# Substitutions in a minibinder against a bacterial TM2 domain-containing protein

The target is a bacterial TM2 domain-containing protein.

Target sequence: MDSNLLLSTYGKYFPEERFADVKTILESMSEDKQAALAMAGFKDPTITLIISLLGGGLGIDRFYIGDTGLGVAKLLTCGGLGIWSIIDWFLIMGAVREKNFQKLLALA

Starting binder: GPYREAAKFFVRLLRFHHEIDLVVARALAEYLEESGEMPLFAAIVRRNISRGERALALVKRAERELQ

Predicted complex (target, then binder):
């Protein structure tokens, strides 16, 4: 499969500033690892934003992406009295894209 | 001034956040209390509901005073 087609298919899951690295990693992956890519279960940034809008005050967005410590902190502070929850509406898509990139690095 | 308009905007966002958060938190608390499996978590969510209700009242007052 063309690496540009793979980046077009999966690019929404990763930070734009890392696309050169993503392309290099995808081009270097063996067929067995490329099959593992389909099973990796990268988290959709749009779904994560929806979770942040609905459950951000309880820290659910941070738990969803695997930031357990930050999720607990948000829960215990009531989303930082709402201020942290609002800030995370703007940060959470980048955070999940970075988490997805770290997962990609672990697969390569 | 420009700071007053920014304050109106942020207070409106805070109100929106607390209204949504309370809907979700009340639903979660009801689910957890009916299941009975996580009583500490249910208590934390109920505390957050109480704090959120007080925060929403304060935010609504701030919104009126900024008008």
């Amino acid at each position: 499969m063309d690496s540009n087609l793979l980046l077009s298919t999966y690019g929404k899951y990763f930070p734009e500033e890392r696309f050169a690295d993503v392309k290099t990693i995808l081009e270097s992956m063996s067929e067995d690892k490329q099959a593992a890519l389909a099973m990796a279960g990268f988290k959709d940034p749009t779904i994560t934003l929806i979770i942040s809008l609905l459950g951000g005050g309880l820290g659910i967005d941070r738990f969803y992406i695997g930031d357990t410590g930050l999720g607990v902190a948000k829960l215990l502070t009531c989303g930082g009295l709402g201020i942290w929850s609002i800030i995370d509406w703007f940060l959470i898509m980048g955070a999940v894209r970075e988490k997805n990139f770290q997962k990609l690095l672990a697969l390569a | 001034g420009p700071y007053r308009e920014a304050a109106k905007f942020f207070v409106r966002l805070l109100r929106f956040h607390h209204e949504i958060d309370l809907v979700v938190a009340r639903a979660l608390a009801e689910y957890l209390e009916e299941s009975g499996e996580m009583p500490l978590f249910a208590a934390i969510v109920r505390r957050n509901i109480s704090r959120g209700e007080r925060a929403l009242a304060l935010v609504k007052r701030a919104e009126r005073e900024l008008q």

All structures and binding effects described here come from computation, not from measurement.

## The middle of helix 1 and the side facing target C78

Q: Is the D21S mutant a stronger or weaker binder than the starting design?

A: Neither; it is predicted to be about on par. In binder helix 1, D21 rests against target G57, which the shorter serine only grazes. The aspartate's charge therefore seems dispensable. The starting design remains the incumbent, the best design so far, on which the next mutant is built.

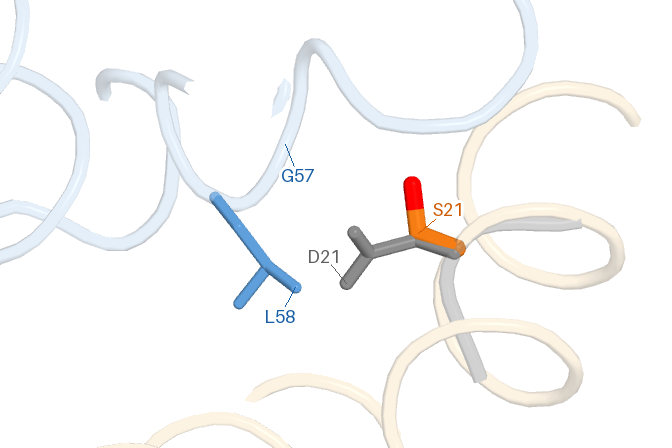
D21S beside target G57 and L58, with the old side chain in gray, the new one in orange and target residues in blue. In every panel, a dashed line is a polar contact in that particular model; a bond that most other predictions lack is treated as absent in the text.

Q: After the D21G substitution, does binding go down?

A: Yes, predicted binding goes down. Where aspartate meets target G57, glycine offers no side chain, and the mutant cannot be placed reliably on the target. Since serine is tolerated, glycine's tendency to loosen a helix is a likelier cause than the lost charge.

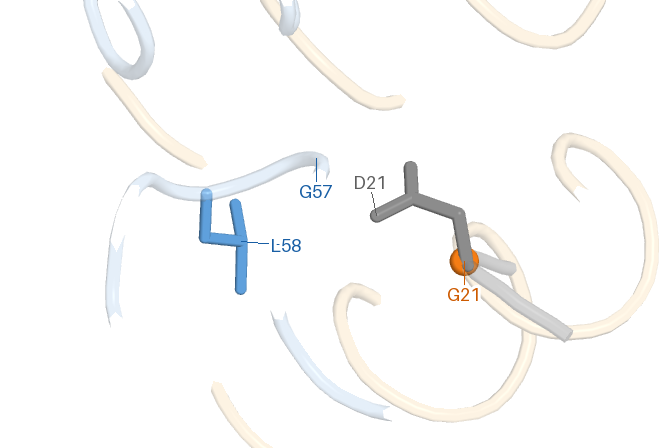
D21G beside target G57 and L58.

Q: Should the mutant combining D21S and R51M be considered a downgrade?

A: No, it is a predicted upgrade. S21 again grazes target G57, while M51 in binder helix 2 lies against target C78, as arginine does. Elsewhere, binder H18 gains a hydrogen bond to the backbone of target L81, and binder N48 reaches target L58. Because D21S alone changes little, the gain probably depends on R51M, whose uncharged side chain may better suit the nonpolar cysteine. Both substitutions enter the incumbent.

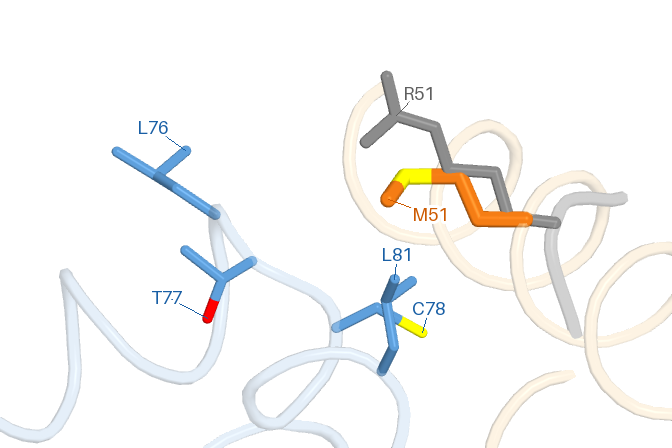
R51M beside target L76, T77, C78 and L81.

Q: If F10A and V24Y go into the binder, is the complex more or less stable?

A: Less stable, by prediction. Both sit in helix 1. A10 gives up the phenylalanine's faint contact with target I83 and I86. V24 only brushes target L54 and L58, whereas tyrosine presses on both and on target G55 and I60. Yet binder H17 loses its packing with target S85, and binder A25 with target L58. The large ring may prop the helix away, though the two substitutions cannot be judged separately.

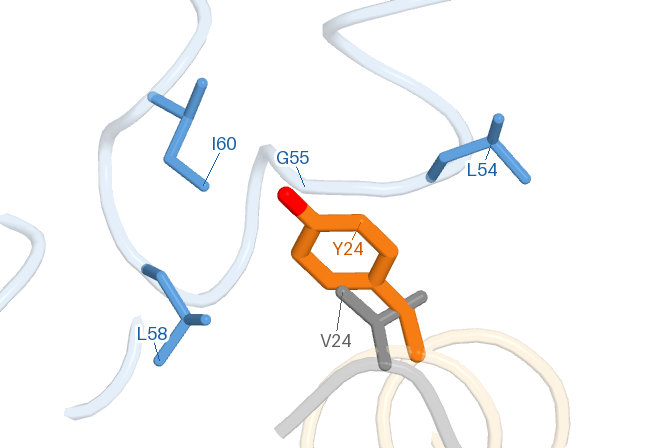
V24Y beside target L54, G55, L58 and I60.

Q: Does M51I impair binding to the target?

A: No, it improves predicted binding, and I51 joins S21 in the incumbent. Isoleucine sits against target C78 just as methionine does, while binder N48 loses touch with target L58, so the contacts do not explain the gain. One possibility is that a shorter, stiffer hydrophobic side chain gives up less freedom on binding.

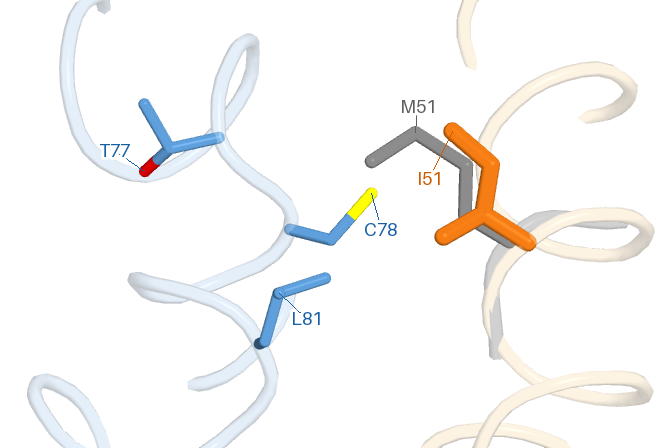
M51I beside target T77, C78 and L81.

## Packing at target I86 and W89, and hydrogen bonds to the target backbone

Q: Is the mutant with L13F and I20W a stronger or weaker binder than the incumbent?

A: Far weaker, according to the prediction. In the incumbent's helix 1, L13 nestles against target I86 and W89, and I20 against target L54. With aromatic rings at both positions, no dependable bound arrangement emerges. The added bulk may crowd the interface, but this pair cannot show which ring is responsible.

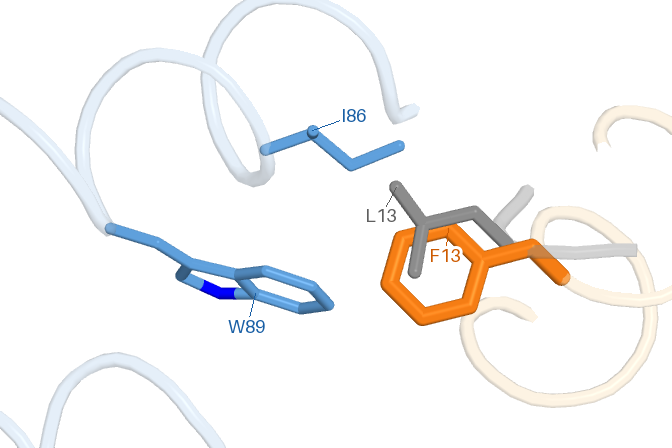
L13F beside target I86 and W89.

Q: After N48S, does binding to the target fall?

A: Yes, it is predicted to fall sharply. N48, in binder helix 2, hydrogen-bonds to the backbone of target L75 and leans on target C78. With serine, the binder's position becomes uncertain. Serine can also form hydrogen bonds, but it is probably too short to reach the same partner.

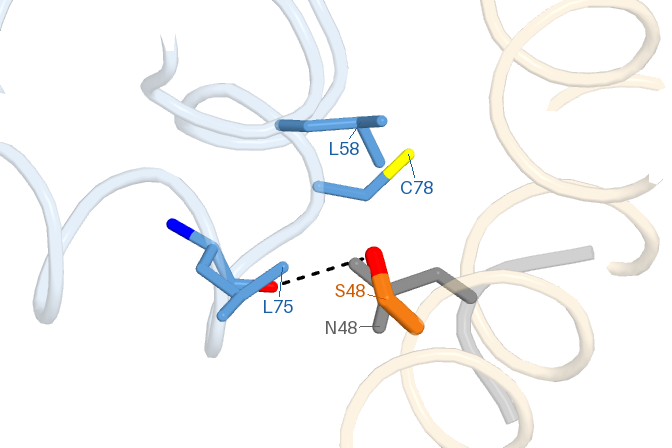
N48S beside target L58, L75 and C78.

Q: Would L13I together with N48T count as a downgrade from the incumbent?

A: Yes, a large predicted downgrade. The complex is too uncertain to show what replaces the packing of L13 on target I86 and W89, or the bond from N48 to target L75. Both new residues branch close to the backbone, which alters their shape, and threonine lacks the amide. Either substitution could be to blame.

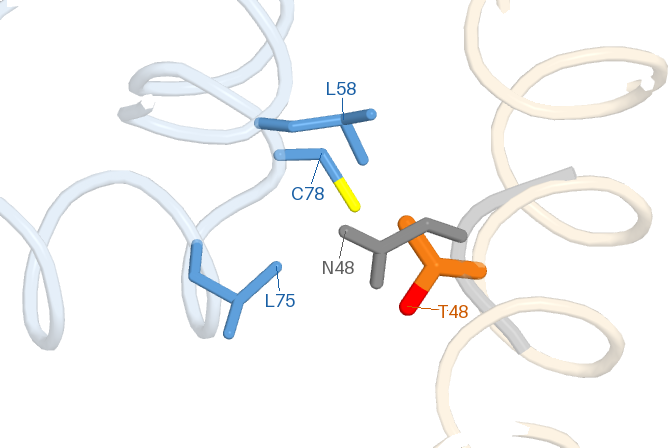
N48T, laid onto the earlier design's pose, beside target L58, L75 and C78.

Q: With R47E in the binder, would the complex be more or less stable?

A: It is computed to be much less stable. R47 in helix 2 donates a hydrogen bond to the backbone of target L76. Glutamate makes no lasting contact, and binder V24 also parts from target L54. The likely reason is that a backbone carbonyl needs a donor, which a negatively charged carboxylate cannot supply.

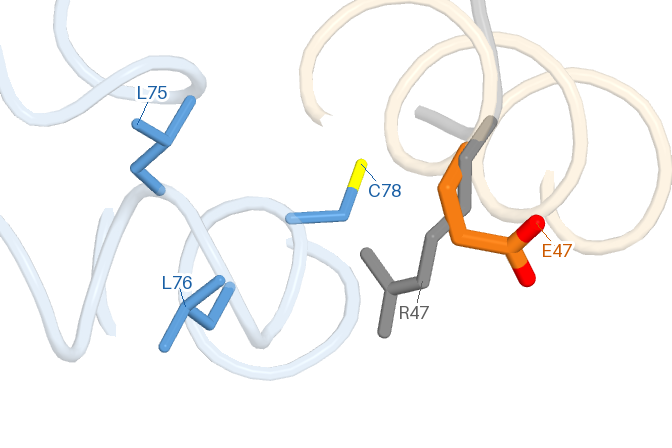
R47E beside target L75, L76 and C78.

Q: Do H18N and I51L together impair binding?

A: No, predicted binding is left intact. In helix 1, N18 keeps the histidine's hydrogen bond to the backbone of target L81. In helix 2, L51 extends the isoleucine's contact with target C78 to T77 and L81. Elsewhere, binder L14 meets target I83, binder N48 bonds to the backbone of target G57, binder V24 shifts from target L54 to L58, and binder F16 leaves target W89. These changes appear to balance, and the incumbent keeps H18 and I51.

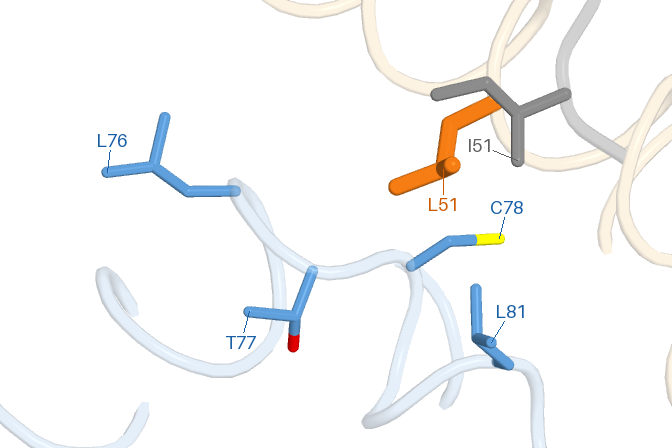
I51L beside target L76, T77, C78 and L81.

Q: Does the L13Y mutant bind more strongly or more weakly than the incumbent?

A: It is expected to bind far more weakly. Leucine fits against target I86 and W89, whereas the tyrosine mutant has no well-defined placement. A long, rigid ring tipped with a hydroxyl is probably a poor match for this nonpolar spot.

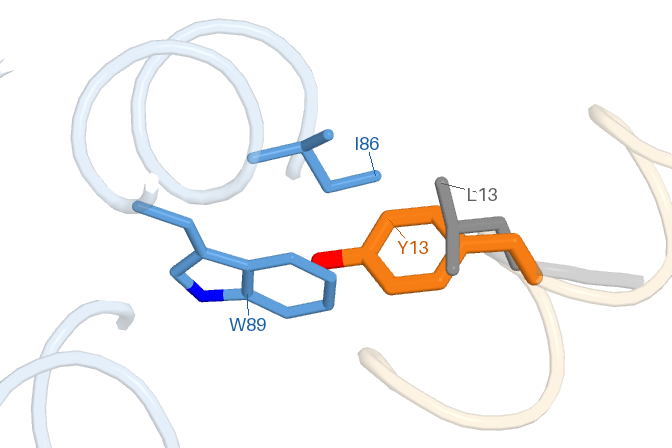
L13Y, laid onto the earlier design's pose, beside target I86 and W89.

Q: After H18R and N48Q, does binding go down?

A: Yes, modelled binding drops steeply. Binder H18 and N48 bond to the target backbone at L81 and L75, respectively, and the mutant cannot be positioned with any certainty. Both replacements can donate hydrogen bonds, but both are longer and may overshoot their partners. Their separate effects are unknown.

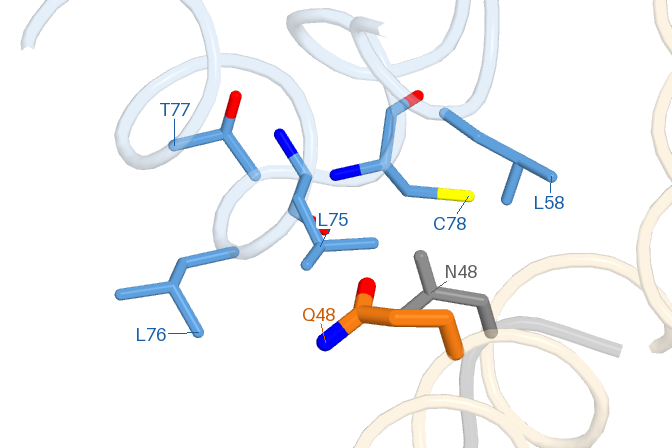
N48Q beside target L58, L75, L76, T77 and C78.

## Around target L58 and L75

Q: Should the mutant carrying L28T and I44T be seen as a downgrade?

A: Yes, the prediction makes it a downgrade. In helix 1, T28 skims target L58 as leucine does, and in helix 2, T44 keeps the isoleucine's contact with target L75. Binder A25, however, comes away from target L58. Polar hydroxyls beside leucines, or threonine's modest liking for helices, could account for the loss at either position.

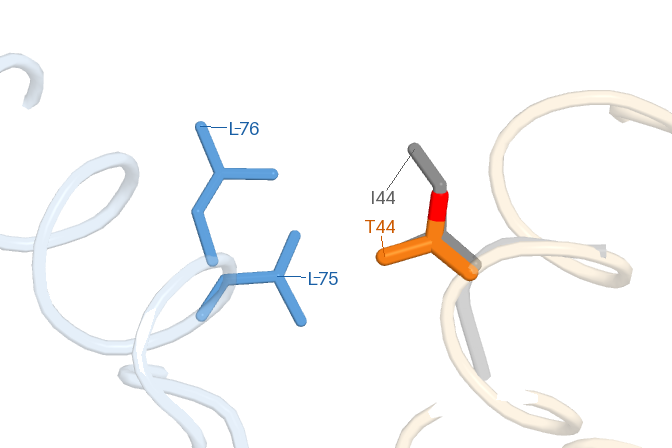
I44T beside target L75 and L76.

Q: If I44W goes into the binder, does the complex become more or less stable?

A: Far less stable in the prediction. Isoleucine rests on target L75, but with tryptophan no trustworthy bound structure is found. The gap between binder helix 2 and that leucine may be too narrow for a double ring.

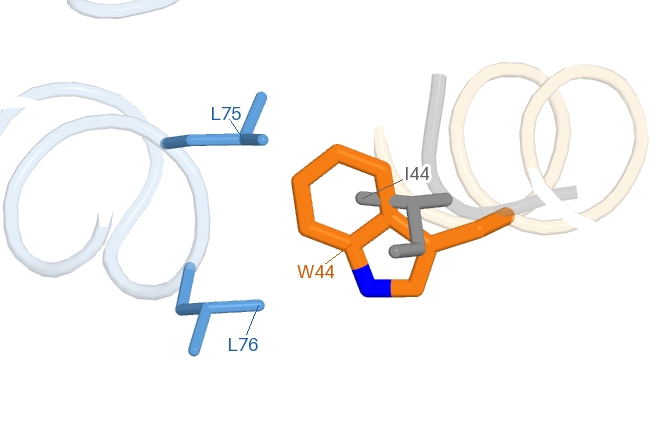
I44W, laid onto the earlier design's pose, beside target L75 and L76.

Q: Does I44A impair binding to the target?

A: No, computed binding improves. Small as it is, alanine still touches target L75. Binder N48 adds a hydrogen bond to the backbone of target G57, binder H18 settles against target L81, and binder V24 trades target L54 for L58. Less bulk may let the binder seat more snugly, and alanine also favors helices. The incumbent now carries S21, A44 and I51.

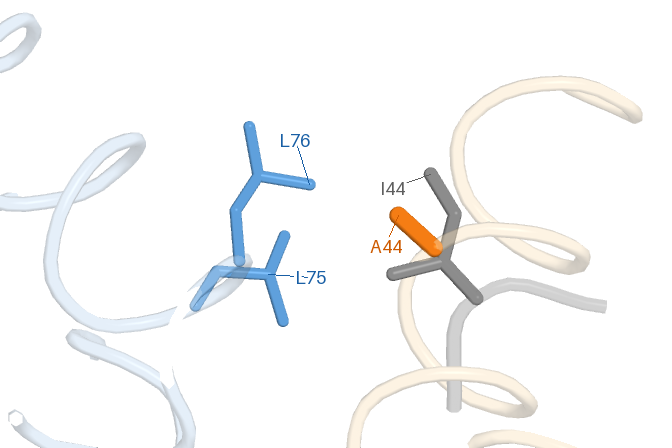
I44A beside target L75 and L76.

## Along the face of helix 1

Q: Is the mutant with L13F alone a stronger or weaker binder than the incumbent?

A: It is predicted to be much weaker. Leucine's packing with target I86 and W89 gives way to an ill-defined complex. L13F is thus harmful without I20W, and because phenylalanine has no hydroxyl, ring size or shape probably underlies the L13Y result too.

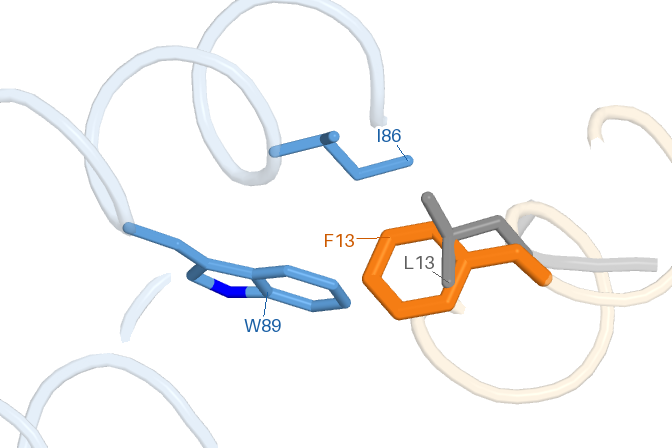
L13F, laid onto the earlier design's pose, beside target I86 and W89.

Q: Following L13E, does binding decline?

A: Yes, expected binding declines greatly, and again the binder has no reliable placement. Glutamate would put a charge where leucine covers target I86 and W89. Burying a carboxylate without a partner is costly, so this position seems to need nonpolar character as well as a suitable shape.

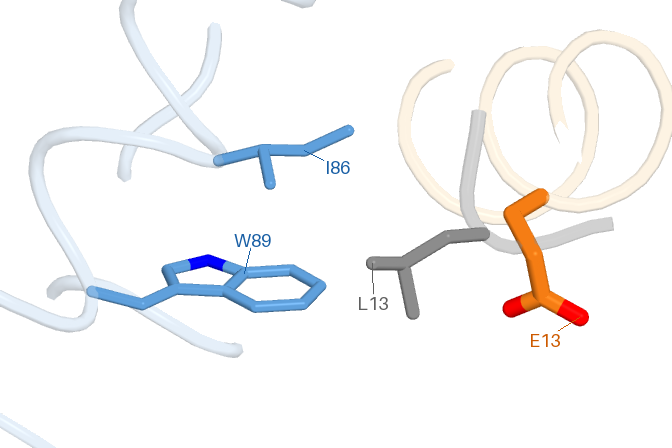
L13E beside target I86 and W89.

Q: Should the S21F mutant be considered a downgrade from the incumbent?

A: Yes, a severe one by prediction. Serine lightly brushes target G57 and L58, while phenylalanine presses against both and against target C78, and binder V24 regains target L54. But binder H17 no longer packs with target S85, and binder H18 loses both its hydrogen bond and its packing with target L81. The ring may act as a wedge, making local contacts at the expense of more valuable ones. S21 stays.

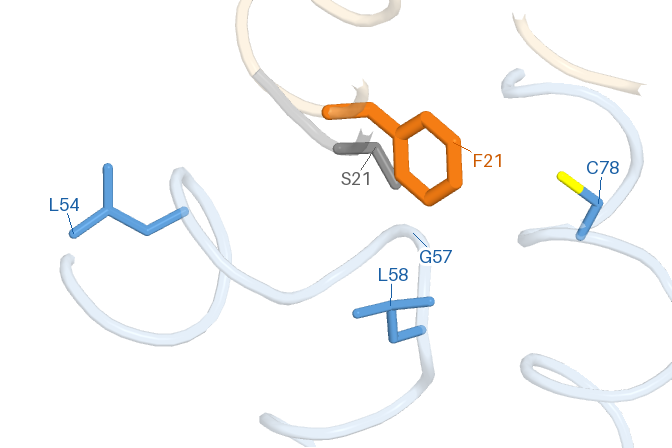
S21F beside target L54, G57, L58 and C78.

## The interface as a whole

The best design carries D21S, I44A and R51I relative to the start. It is predicted to bind far better, and its interface is modelled with confidence.

Final binder: GPYREAAKFFVRLLRFHHEISLVVARALAEYLEESGEMPLFAAAVRRNISIGERALALVKRAERELQ

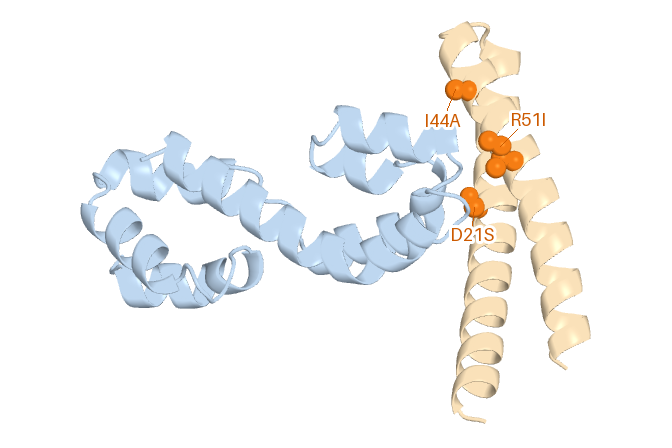
The whole final complex, with the target in pale blue, the binder in pale orange and side chains that differ from the start as orange spheres.

The predictions favor a binder that combines close nonpolar packing with hydrogen bonds to the target backbone. On binder helix 1, L13, L14, F16 and H17 cover the target patch formed by G82, S85, I86 and W89, while binder I20, V24 and A25 meet target L54 and L58. Position 13 does best with leucine, and aromatic rings or a negative charge there are strongly disfavored. Position 18 bonds to target L81 as either histidine or asparagine. Position 21 suits a small residue such as serine or aspartate, but neither glycine nor phenylalanine.

On binder helix 2, F41 and a small alanine at 44 rest on target L75, and a hydrophobic residue such as isoleucine at 51 suits target C78. Between them, the predictions favor keeping the hydrogen-bond donors R47 and N48, avoiding glutamate at 47 and a change of side-chain length at 48. Across the interface, they favor compact side chains that preserve these bonds over added aromatic bulk, even where a larger residue touches more of the target.